The target is a glyoxalase-like domain-containing protein from Actinomycetes.

Target sequence: MSGDATAGLADLFERVTVMHATDRWADLAEDLIATLGTPKFSDDNAWAAWETLSLSDETDGPTWSLLARTSDLDAVATRAETLGWTVGEQEDGGHETRLPLRGPSGLAVIAYARRS

Starting nanobody, numbered sequentially along the chain: QVQLQESGGGLVQAGGSLRLSCAASGNTFSISVMGWYRQAPGKERELVASITTYGRTKYADSVKGRFTISRDNAKNTVYLQMNSLKPEDTAVYYCAAIDRRLSRFYDPDNVEYDYWGQGTQVTVSS

The predicted pose of the binder on its target:
């Protein structure tokens, strides 16, 4: 693959956004609407998405993470292992397969691929 | 688990009005967004309007001021009031819903609805 000697993960990603998970979803959503405007997509209850930031009420995972869309989770896993990242087990979401990653310094990344 | 049933389509003269209804049945307590899409022959399906459980609405630019979406949460029913209809509004109209328990990562460039109705034809004649 091209970029092999100095390659990170970025050229495998189509899109990277920030996700924040909070147990104070409604209050923080109001603050974010005041700051960022109307979300592009929201259920008004548990999830809101702006261009670069998402807000979730699911606090059983990392409080902050990068969400990184890819078409090739296997390539992400292989390269992350080469870079010394911790690679978790693939998990199914409703419309995506997820691969949790942890960088050597603790950065949480959830790589994901759309099913179909 | 959730079925969506549209009604209210039909043939109408330009300038006229129609009201579409979509009733949701089954395990509906986690439905967070309902909406209407339309697809004209040879075109891609497009969002017309959506509404959340708490009443926040969105509209396509082409229908703003003419169409109104509303929701009766007690009946699990969403309505689309279509006024000042134009021949360009001719399409099959589909009801759709998002179940917040089935999707955690909404992609803002590609909205994914979990349930879809079978569609109702709206034909606007000149």
């Amino acid at each position: 693959m091209s970029g092999d000697a100095t390659a990170g993960l970025a050229d495998l990603f189509e899109r990277v956004t920030v996700m924040h998970a909070t147990d104070r979803w409604a209050d923080l959503a109001e603050d974010l609407i005041a700051t960022l405007g109307t979300p592009k997509f929201s259920d008004d209850n548990a999830w809101a998405a702006w261009e670069t930031l998402s807000l979730s009420d699911e606090t059983d995972g990392p409080t902050w993470s990068l969400l990184a869309r890819t078409s090739d989770l296997d390539a992400v896993a292989t390269r992350a292992e080469t870079l010394g990242w911790t690679v978790g087990e693939q998990e199914d979401g409703g419309h995506e397969t997820r691969l949790p990653l942890r960088g050597p310094s603790g950065l949480a990344v959830i790589a994901y691929a759309r099913r179909s | 688990q959730v079925q969506l049933q549209e009604s209210g389509g039909g043939l109408v003269q330009a300038g006229g009005s129609l009201r579409l209804s979509c009733a949701a049945s089954g395990n509906t307590f986690s439905i967070s967004v309902m909406g209407w899409y339309r697809q004209a022959p040879g075109k891609e399906r497009e969002l017309v309007a959506s509404i959340t459980t708490y009443g926040r609405t969105k509209y396509a630019d082409s229908v703003k001021g003419r169409f109104t979406i509303s929701r009766d949460n007690a009946k699990n029913t969403v309505y689309l009031q279509m006024n000042s209809l134009k021949p360009e509004d001719t399409a099959v109209y589909y009801c759709a819903a998002i179940d917040r328990r089935l999707s955690r990562f909404y992609d803002p460039d590609n909205v994914e609805y979990d349930y879809w109705g079978q569609g109702t034809q709206v034909t606007v004649s000149s």

All structures and changes in binding described here come from computer prediction, and none is measured.

## Positions 32 and 98

What happens with threonine in place of the nanobody's Ser32 in CDR1 and leucine in place of Ile98 in CDR3? The starting design has no reliably modelled binding position, so neither old residue has known partners. The mutant ranks about the same and is set aside. It too lacks a reliable position, perhaps because such conservative changes alter little.

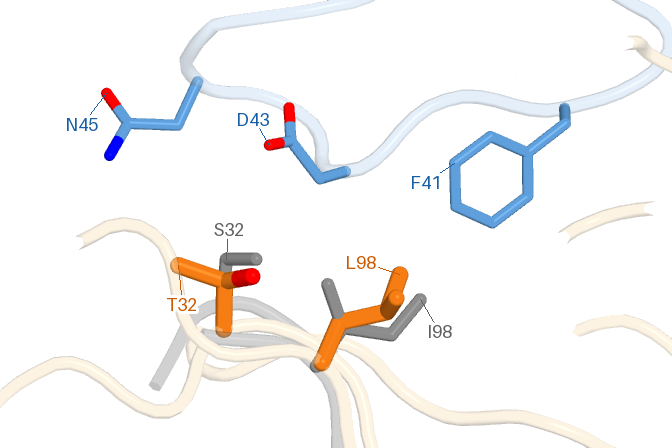
Thr32 and Leu98 with the target's Phe41, Asp43 and Asn45, showing old side chains in gray, new ones in orange and target residues in blue. Dashes in these pictures mark polar contacts in a single prediction; the text follows the consensus of the predictions, so the two can differ.

## Positions 33, 52 and 112

What about tyrosine in place of Val33, asparagine in place of Thr52 and tyrosine in place of Glu112, one in each CDR? None of the old residues has assignable contacts. This mutant is a poorer predicted binder than the parent sequence. Its placement is also uncertain, so contacts offer no explanation.

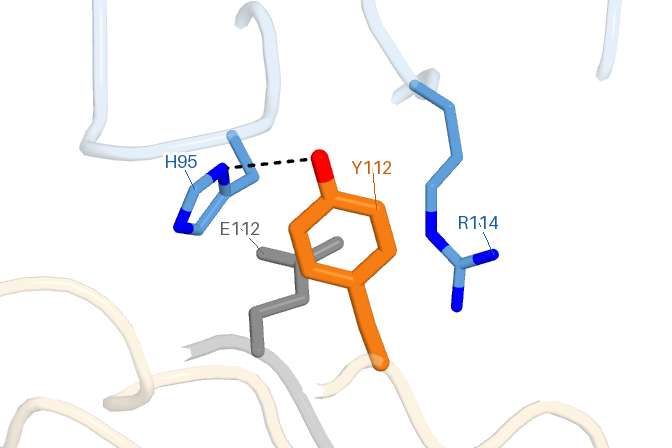
Tyrosine in place of Glu112, with the target's His95 and Arg114.

## Positions 105 and 107

How does CDR3 respond to aspartate in place of Phe105 and glutamine in place of Asp107, whose partners are likewise unknown? The changes are expected to reduce affinity, and the starting design remains the parent sequence. An aromatic ring is gone and a negative charge has moved, but without a trustworthy complex neither can be blamed.

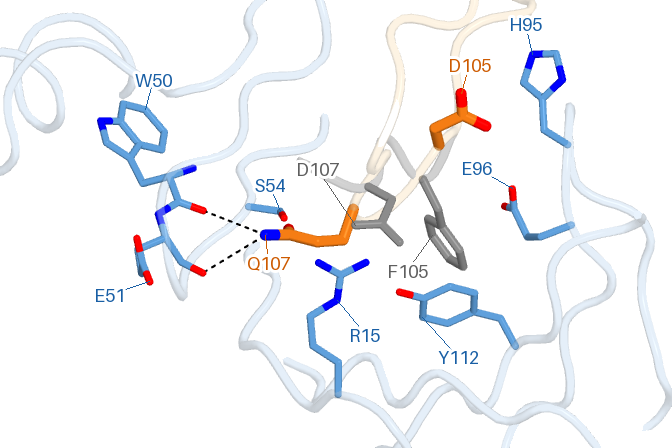
Asp105 and Gln107, with target residues including Arg15, His95 and Tyr112.

## Positions 54 and 98

What follows from arginine in place of Tyr54 in CDR2 and serine in place of Ile98 in CDR3? Again, the old residues have no defined contacts. The mutant ranks far better and becomes the parent sequence.

A credible interface now appears. Arg54 rests against the target's Asp44 and hydrogen-bonds to its backbone and to Asn45, while Ser98 meets the target's Phe41. Arginine plausibly suits this acidic loop, and serine may leave room that isoleucine and leucine do not, though the effects cannot be separated.

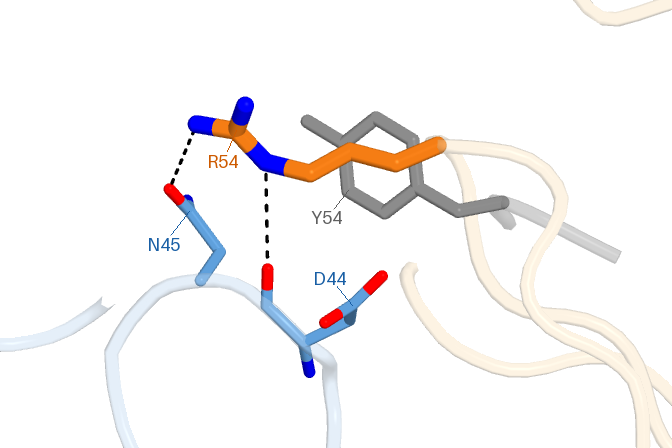
Arginine in place of Tyr54, with the target's Asp44 and Asn45.

## Positions 32 and 102

What do asparagine in place of Ser32 and isoleucine in place of Leu102 do? Ser32 only grazes the target's Asp43, and Leu102 in CDR3 hydrogen-bonds through its backbone to the target's His95. The pair is predicted to destabilize the complex and is dropped. Asn32 gains a hydrogen bond to Asp43, Ile102 keeps the backbone bond, and the nanobody's Tyr113 settles against the target's Phe41. These contacts do not account for the decline.

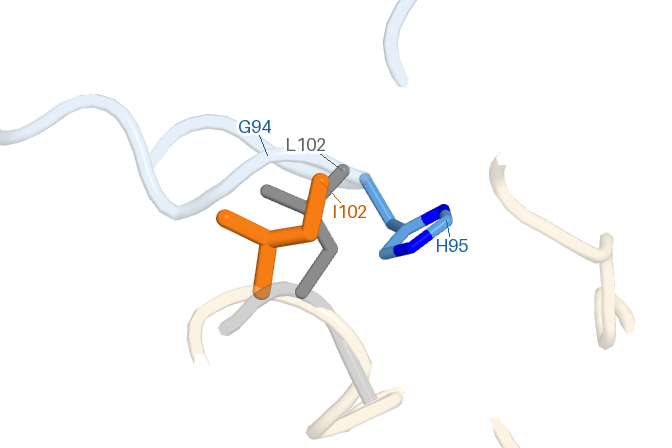
Isoleucine in place of Leu102, with the target's Gly94 and His95.

## Positions 105 and 106

What comes of arginine in place of Phe105 and phenylalanine in place of Tyr106? Phe105 lies against the target's Phe41 and His95. Tyr106 fills a pocket of the target's Met19, Trp47, Leu67, Glu96, Arg98, Ile110 and Tyr112, hydrogen-bonding to Arg98. Together the changes are expected to enhance affinity greatly, and both are carried forward.

Arg105 keeps the same neighbors. Phe106 gives up the bond to Arg98 but retains the pocket and its backbone bonds to Glu96 and Tyr112. The nanobody's Ser103 and Asn110 gain hydrogen bonds to the target's Asp43 and His95 respectively, while some peripheral packing disappears. The largely hydrophobic pocket may prefer a ring without a hydroxyl, or arginine may suit the acidic surroundings.

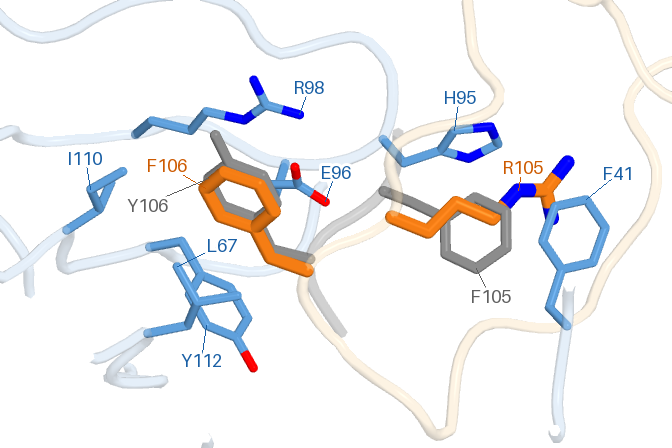
Arg105 and Phe106, with target residues including Phe41, Leu67, His95 and Arg98.

## Positions 52 and 114

What is the effect of histidine in place of Thr52 and glutamate in place of Asp114? Thr52 in CDR2 hydrogen-bonds to the target's Asp44, and Asp114 in CDR3 to the target's His95. The mutant ranks far worse, so the parent sequence stands.

Glu114 keeps its bond, but His52 merely leans on Asp44 and Asn45. The nanobody's Ser98, Phe106 and Asp107 also lose packing against the target's Phe41, Met19 and Arg69 respectively. The larger side chains may nudge CDR3 out of its seat.

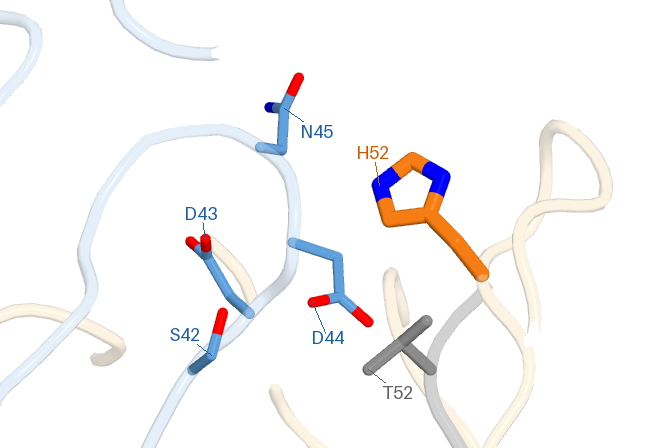
Histidine in place of Thr52, with the target's Asp43, Asp44 and Asn45.

## Positions 107 and 109

How does the nanobody fare with glutamine in place of Asp107 and tyrosine in place of Asp109? Asp107 forms salt bridges with the target's Arg69 and Arg114. Asp109 does so with the target's Arg15, Lys40 and Arg69, despite lying near Glu51. Predicted affinity falls sharply, and the changes are discarded. The model can no longer place the nanobody reliably, probably because neutral residues cannot balance this positively charged patch.

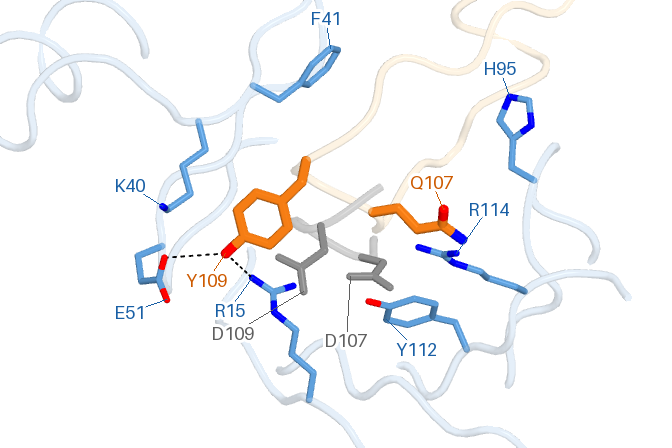
Gln107 and Tyr109, with target residues including Arg15, Lys40 and Arg114.

## Positions 58, 110 and 113

What about asparagine in place of Lys58, valine in place of Asn110 and phenylalanine in place of Tyr113? Lys58 in CDR2 rests on the target's Thr38. In CDR3, Asn110 hydrogen-bonds to the target's His95 and Tyr113 brushes the target's Phe41. The result is a better predicted binder and the new parent sequence.

Asn58 scarcely reaches Thr38, Val110 sits against His95, and Phe113 makes fuller contact with Phe41. Nonpolar packing against these rings may outweigh the lost hydrogen bond, but no single change can take the credit.

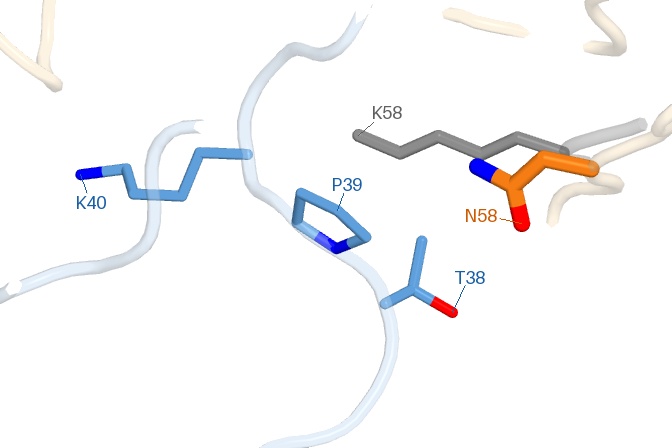
Asparagine in place of Lys58, with the target's Thr38, Pro39 and Lys40.

## Positions 103, 106 and 109

What happens with tryptophan in place of Ser103, leucine in place of Phe106 and glutamate in place of Asp109? Ser103 hydrogen-bonds to the target's Asp43 and, through its backbone, Trp47. Phe106 fills the pocket, and Asp109 faces the basic patch. This combination is predicted to destabilize the complex severely and is not kept. No dependable binding position survives. Tryptophan may be too bulky and leucine a poor substitute for a flat ring, whereas glutamate at least preserves the charge.

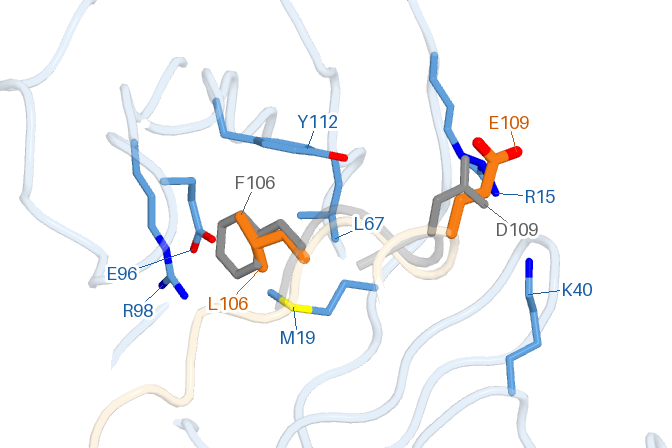
Leu106 and Glu109, with target residues including Arg15, Met19, Lys40 and Leu67.

## Positions 32, 33 and 107

What results from glycine in place of Ser32, isoleucine in place of Val33 and alanine in place of Asp107? Both CDR1 residues touch the target's Asp43, Ser32 only faintly, while Asp107 pairs with the target's Arg69 and Arg114. The mutant ranks far below the parent sequence, and its placement becomes uncertain. Losing Asp107's charge is a likely cause, though the CDR1 changes may contribute.

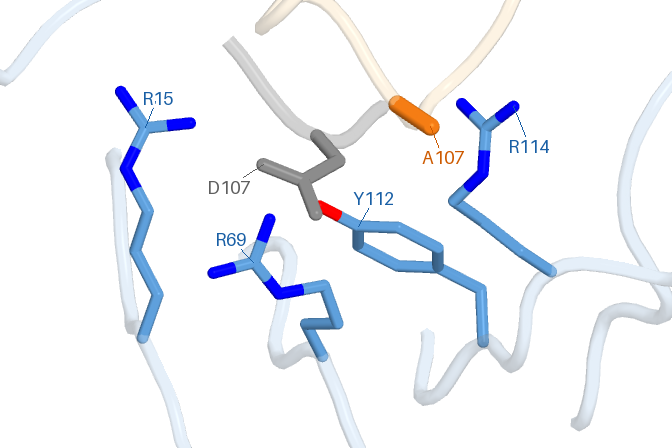
Alanine in place of Asp107, with the target's Arg15, Arg69, Tyr112 and Arg114.

## Positions 56, 109 and 113

What do lysine in place of Arg56, glutamate in place of Asp109 and leucine in place of Phe113 bring? Arg56 in CDR2 forms salt bridges with the target's Glu30 and Asp44, Asp109 engages the basic patch, and Phe113 lies on the target's Phe41. They are expected to reduce affinity, and the parent sequence stays.

Lys56 touches Asp44 but makes neither salt bridge, a plausible cost. Glu109 trades the target's Lys40 for Arg114, and Leu113 still meets Phe41. Since the complex holds together with Glu109, its earlier collapse more likely involves Trp103 or Leu106.

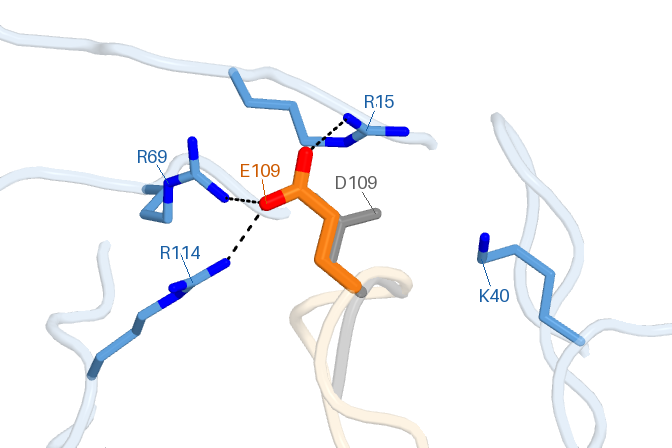
Glutamate in place of Asp109, with the target's Arg15, Lys40, Arg69 and Arg114.

## Positions 103 and 106

How do proline in place of Ser103 and valine in place of Phe106 fare? The old residues bond to the target's Asp43 and Trp47 and fill its pocket, respectively. This mutant is a much poorer predicted binder and is dropped. No convincing complex emerges. Proline lacks serine's hydroxyl and backbone NH, and valine is probably too small for the pocket; either could be responsible.

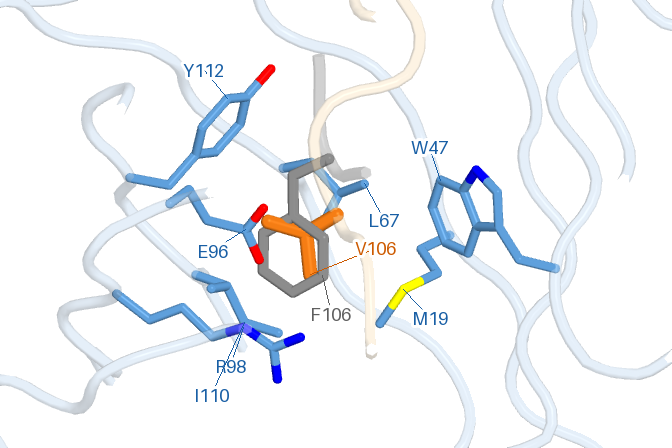
Valine in place of Phe106, with target residues including Met19, Trp47, Leu67 and Ile110.

## Positions 105, 106 and 110

What follows from phenylalanine in place of Arg105, tyrosine in place of Phe106 and phenylalanine in place of Val110? Arg105 touches the target's Phe41 and His95, Phe106 occupies the pocket, and Val110 also touches His95. The ranking is far worse, and the parent sequence is retained.

Phe105 keeps its neighbors. Tyr106 regains its bond to the target's Arg98 but loses Met19 and its backbone bonds. Phe110 shifts to the target's Arg114, whose salt bridge with the nanobody's Asp107 disappears. This fits the earlier gain from Arg105 and Phe106, although crowding by Phe110 may also matter.

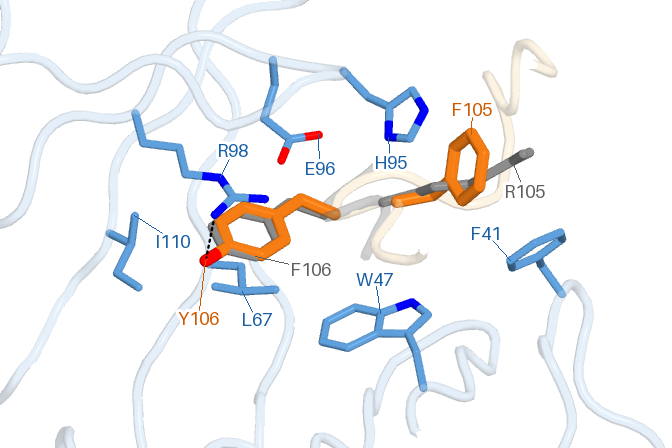
Phe105 and Tyr106, with target residues including Phe41, Trp47, His95 and Arg98.

## Positions 56, 103 and 108

What about histidine in place of Arg56, asparagine in place of Ser103 and leucine in place of Pro108? Arg56 pairs with the target's Glu30 and Asp44, Ser103 bonds to its Asp43 and Trp47, and Pro108 sits against its Arg15 and Thr17. A large reduction in affinity is expected, so none is kept.

His56 hydrogen-bonds to Asp44 but forms no salt bridges, and Asn103 holds Asp43 but loses Trp47. Leu108 moves to the target's Lys40, Ala49 and Trp50, while the nanobody's Asp109 parts from Lys40. Proline's rigidity may help align the neighboring aspartates.

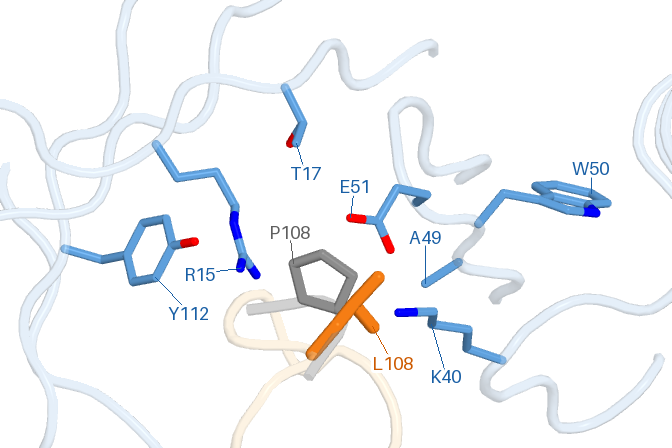
Leucine in place of Pro108, with target residues including Arg15, Thr17, Lys40 and Trp50.

## Positions 102, 105 and 111

What comes of glutamate in place of Leu102, phenylalanine in place of Arg105 and isoleucine in place of Val111? Leu102's backbone bonds to the target's His95, Arg105 touches its Phe41 and His95, and Val111 rests on its Lys40. The changes are predicted to destabilize the complex greatly and are discarded.

Glu102 loses the backbone bond and only skims the target's Gly94 and His95. Phe105 keeps the same partners, Ile111 shifts to Phe41, and the nanobody's Ser103 loses its bond to the target's Trp47. Removing a positive charge and adding a negative one may be unfavorable near the target's acidic residues.

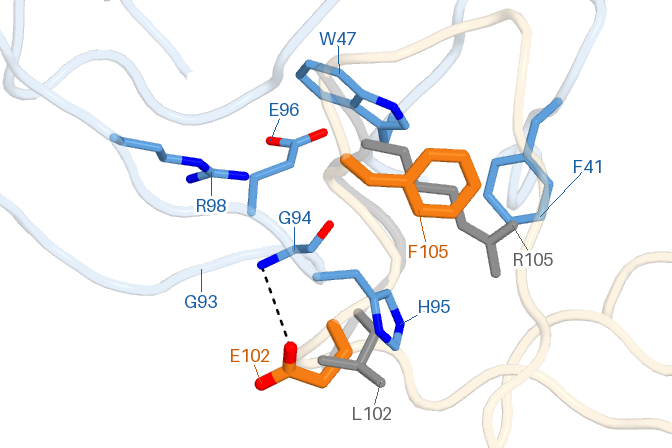
Glu102 and Phe105, with target residues including Phe41, Gly94, His95 and Glu96.

## The final design

The best design overall carries Arg54, Asn58, Ser98, Arg105, Phe106, Val110 and Phe113. It ranks far better than the start, with a confidently predicted interface.

Final sequence: QVQLQESGGGLVQAGGSLRLSCAASGNTFSISVMGWYRQAPGKERELVASITTRGRTNYADSVKGRFTISRDNAKNTVYLQMNSLKPEDTAVYYCAASDRRLSRRFDPDVVEFDYWGQGTQVTVSS

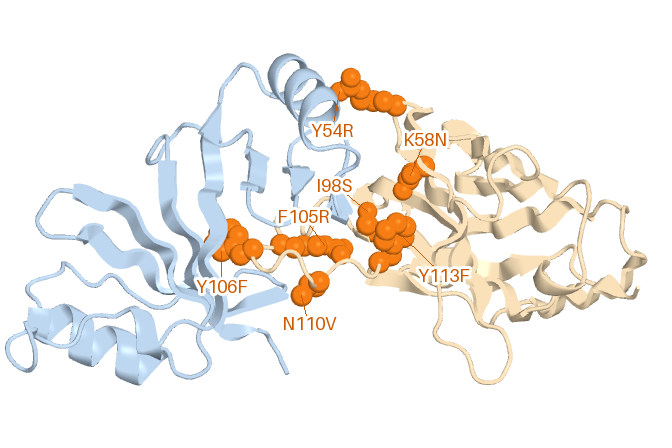
The whole final complex, with the target in pale blue, the nanobody in pale orange and side chains that differ from the start as orange spheres.

## What the target wants

The predictions favor an interface led by CDR3, though changes always come in groups and individual preferences are inferred. The nanobody's Phe106 fills the pocket around the target's Met19, Trp47, Leu67 and Ile110. Aspartates at 107 and 109, flanking Pro108, meet the target's Arg15, Lys40, Arg69 and Arg114. Around the target's Phe41 and His95, the favored nanobody residues are a small Ser98, Arg105 and the nonpolar Val110 and Phe113.

Acidic parts of the target appear to want arginines and small hydrogen-bonding residues. The nanobody's Thr52, Arg54 and Arg56 engage the target's Asp44, with Arg56 also reaching Glu30. Its Ser103 bonds to the target's Asp43, and its Arg104, never varied, pairs with the target's Glu58.

The predictions argue against neutralizing the aspartates, shrinking Phe106, or replacing Arg56, Arg105 or Pro108. They also disfavor mutants with extra bulk at nanobody positions 52 and 103 or an acid at 102.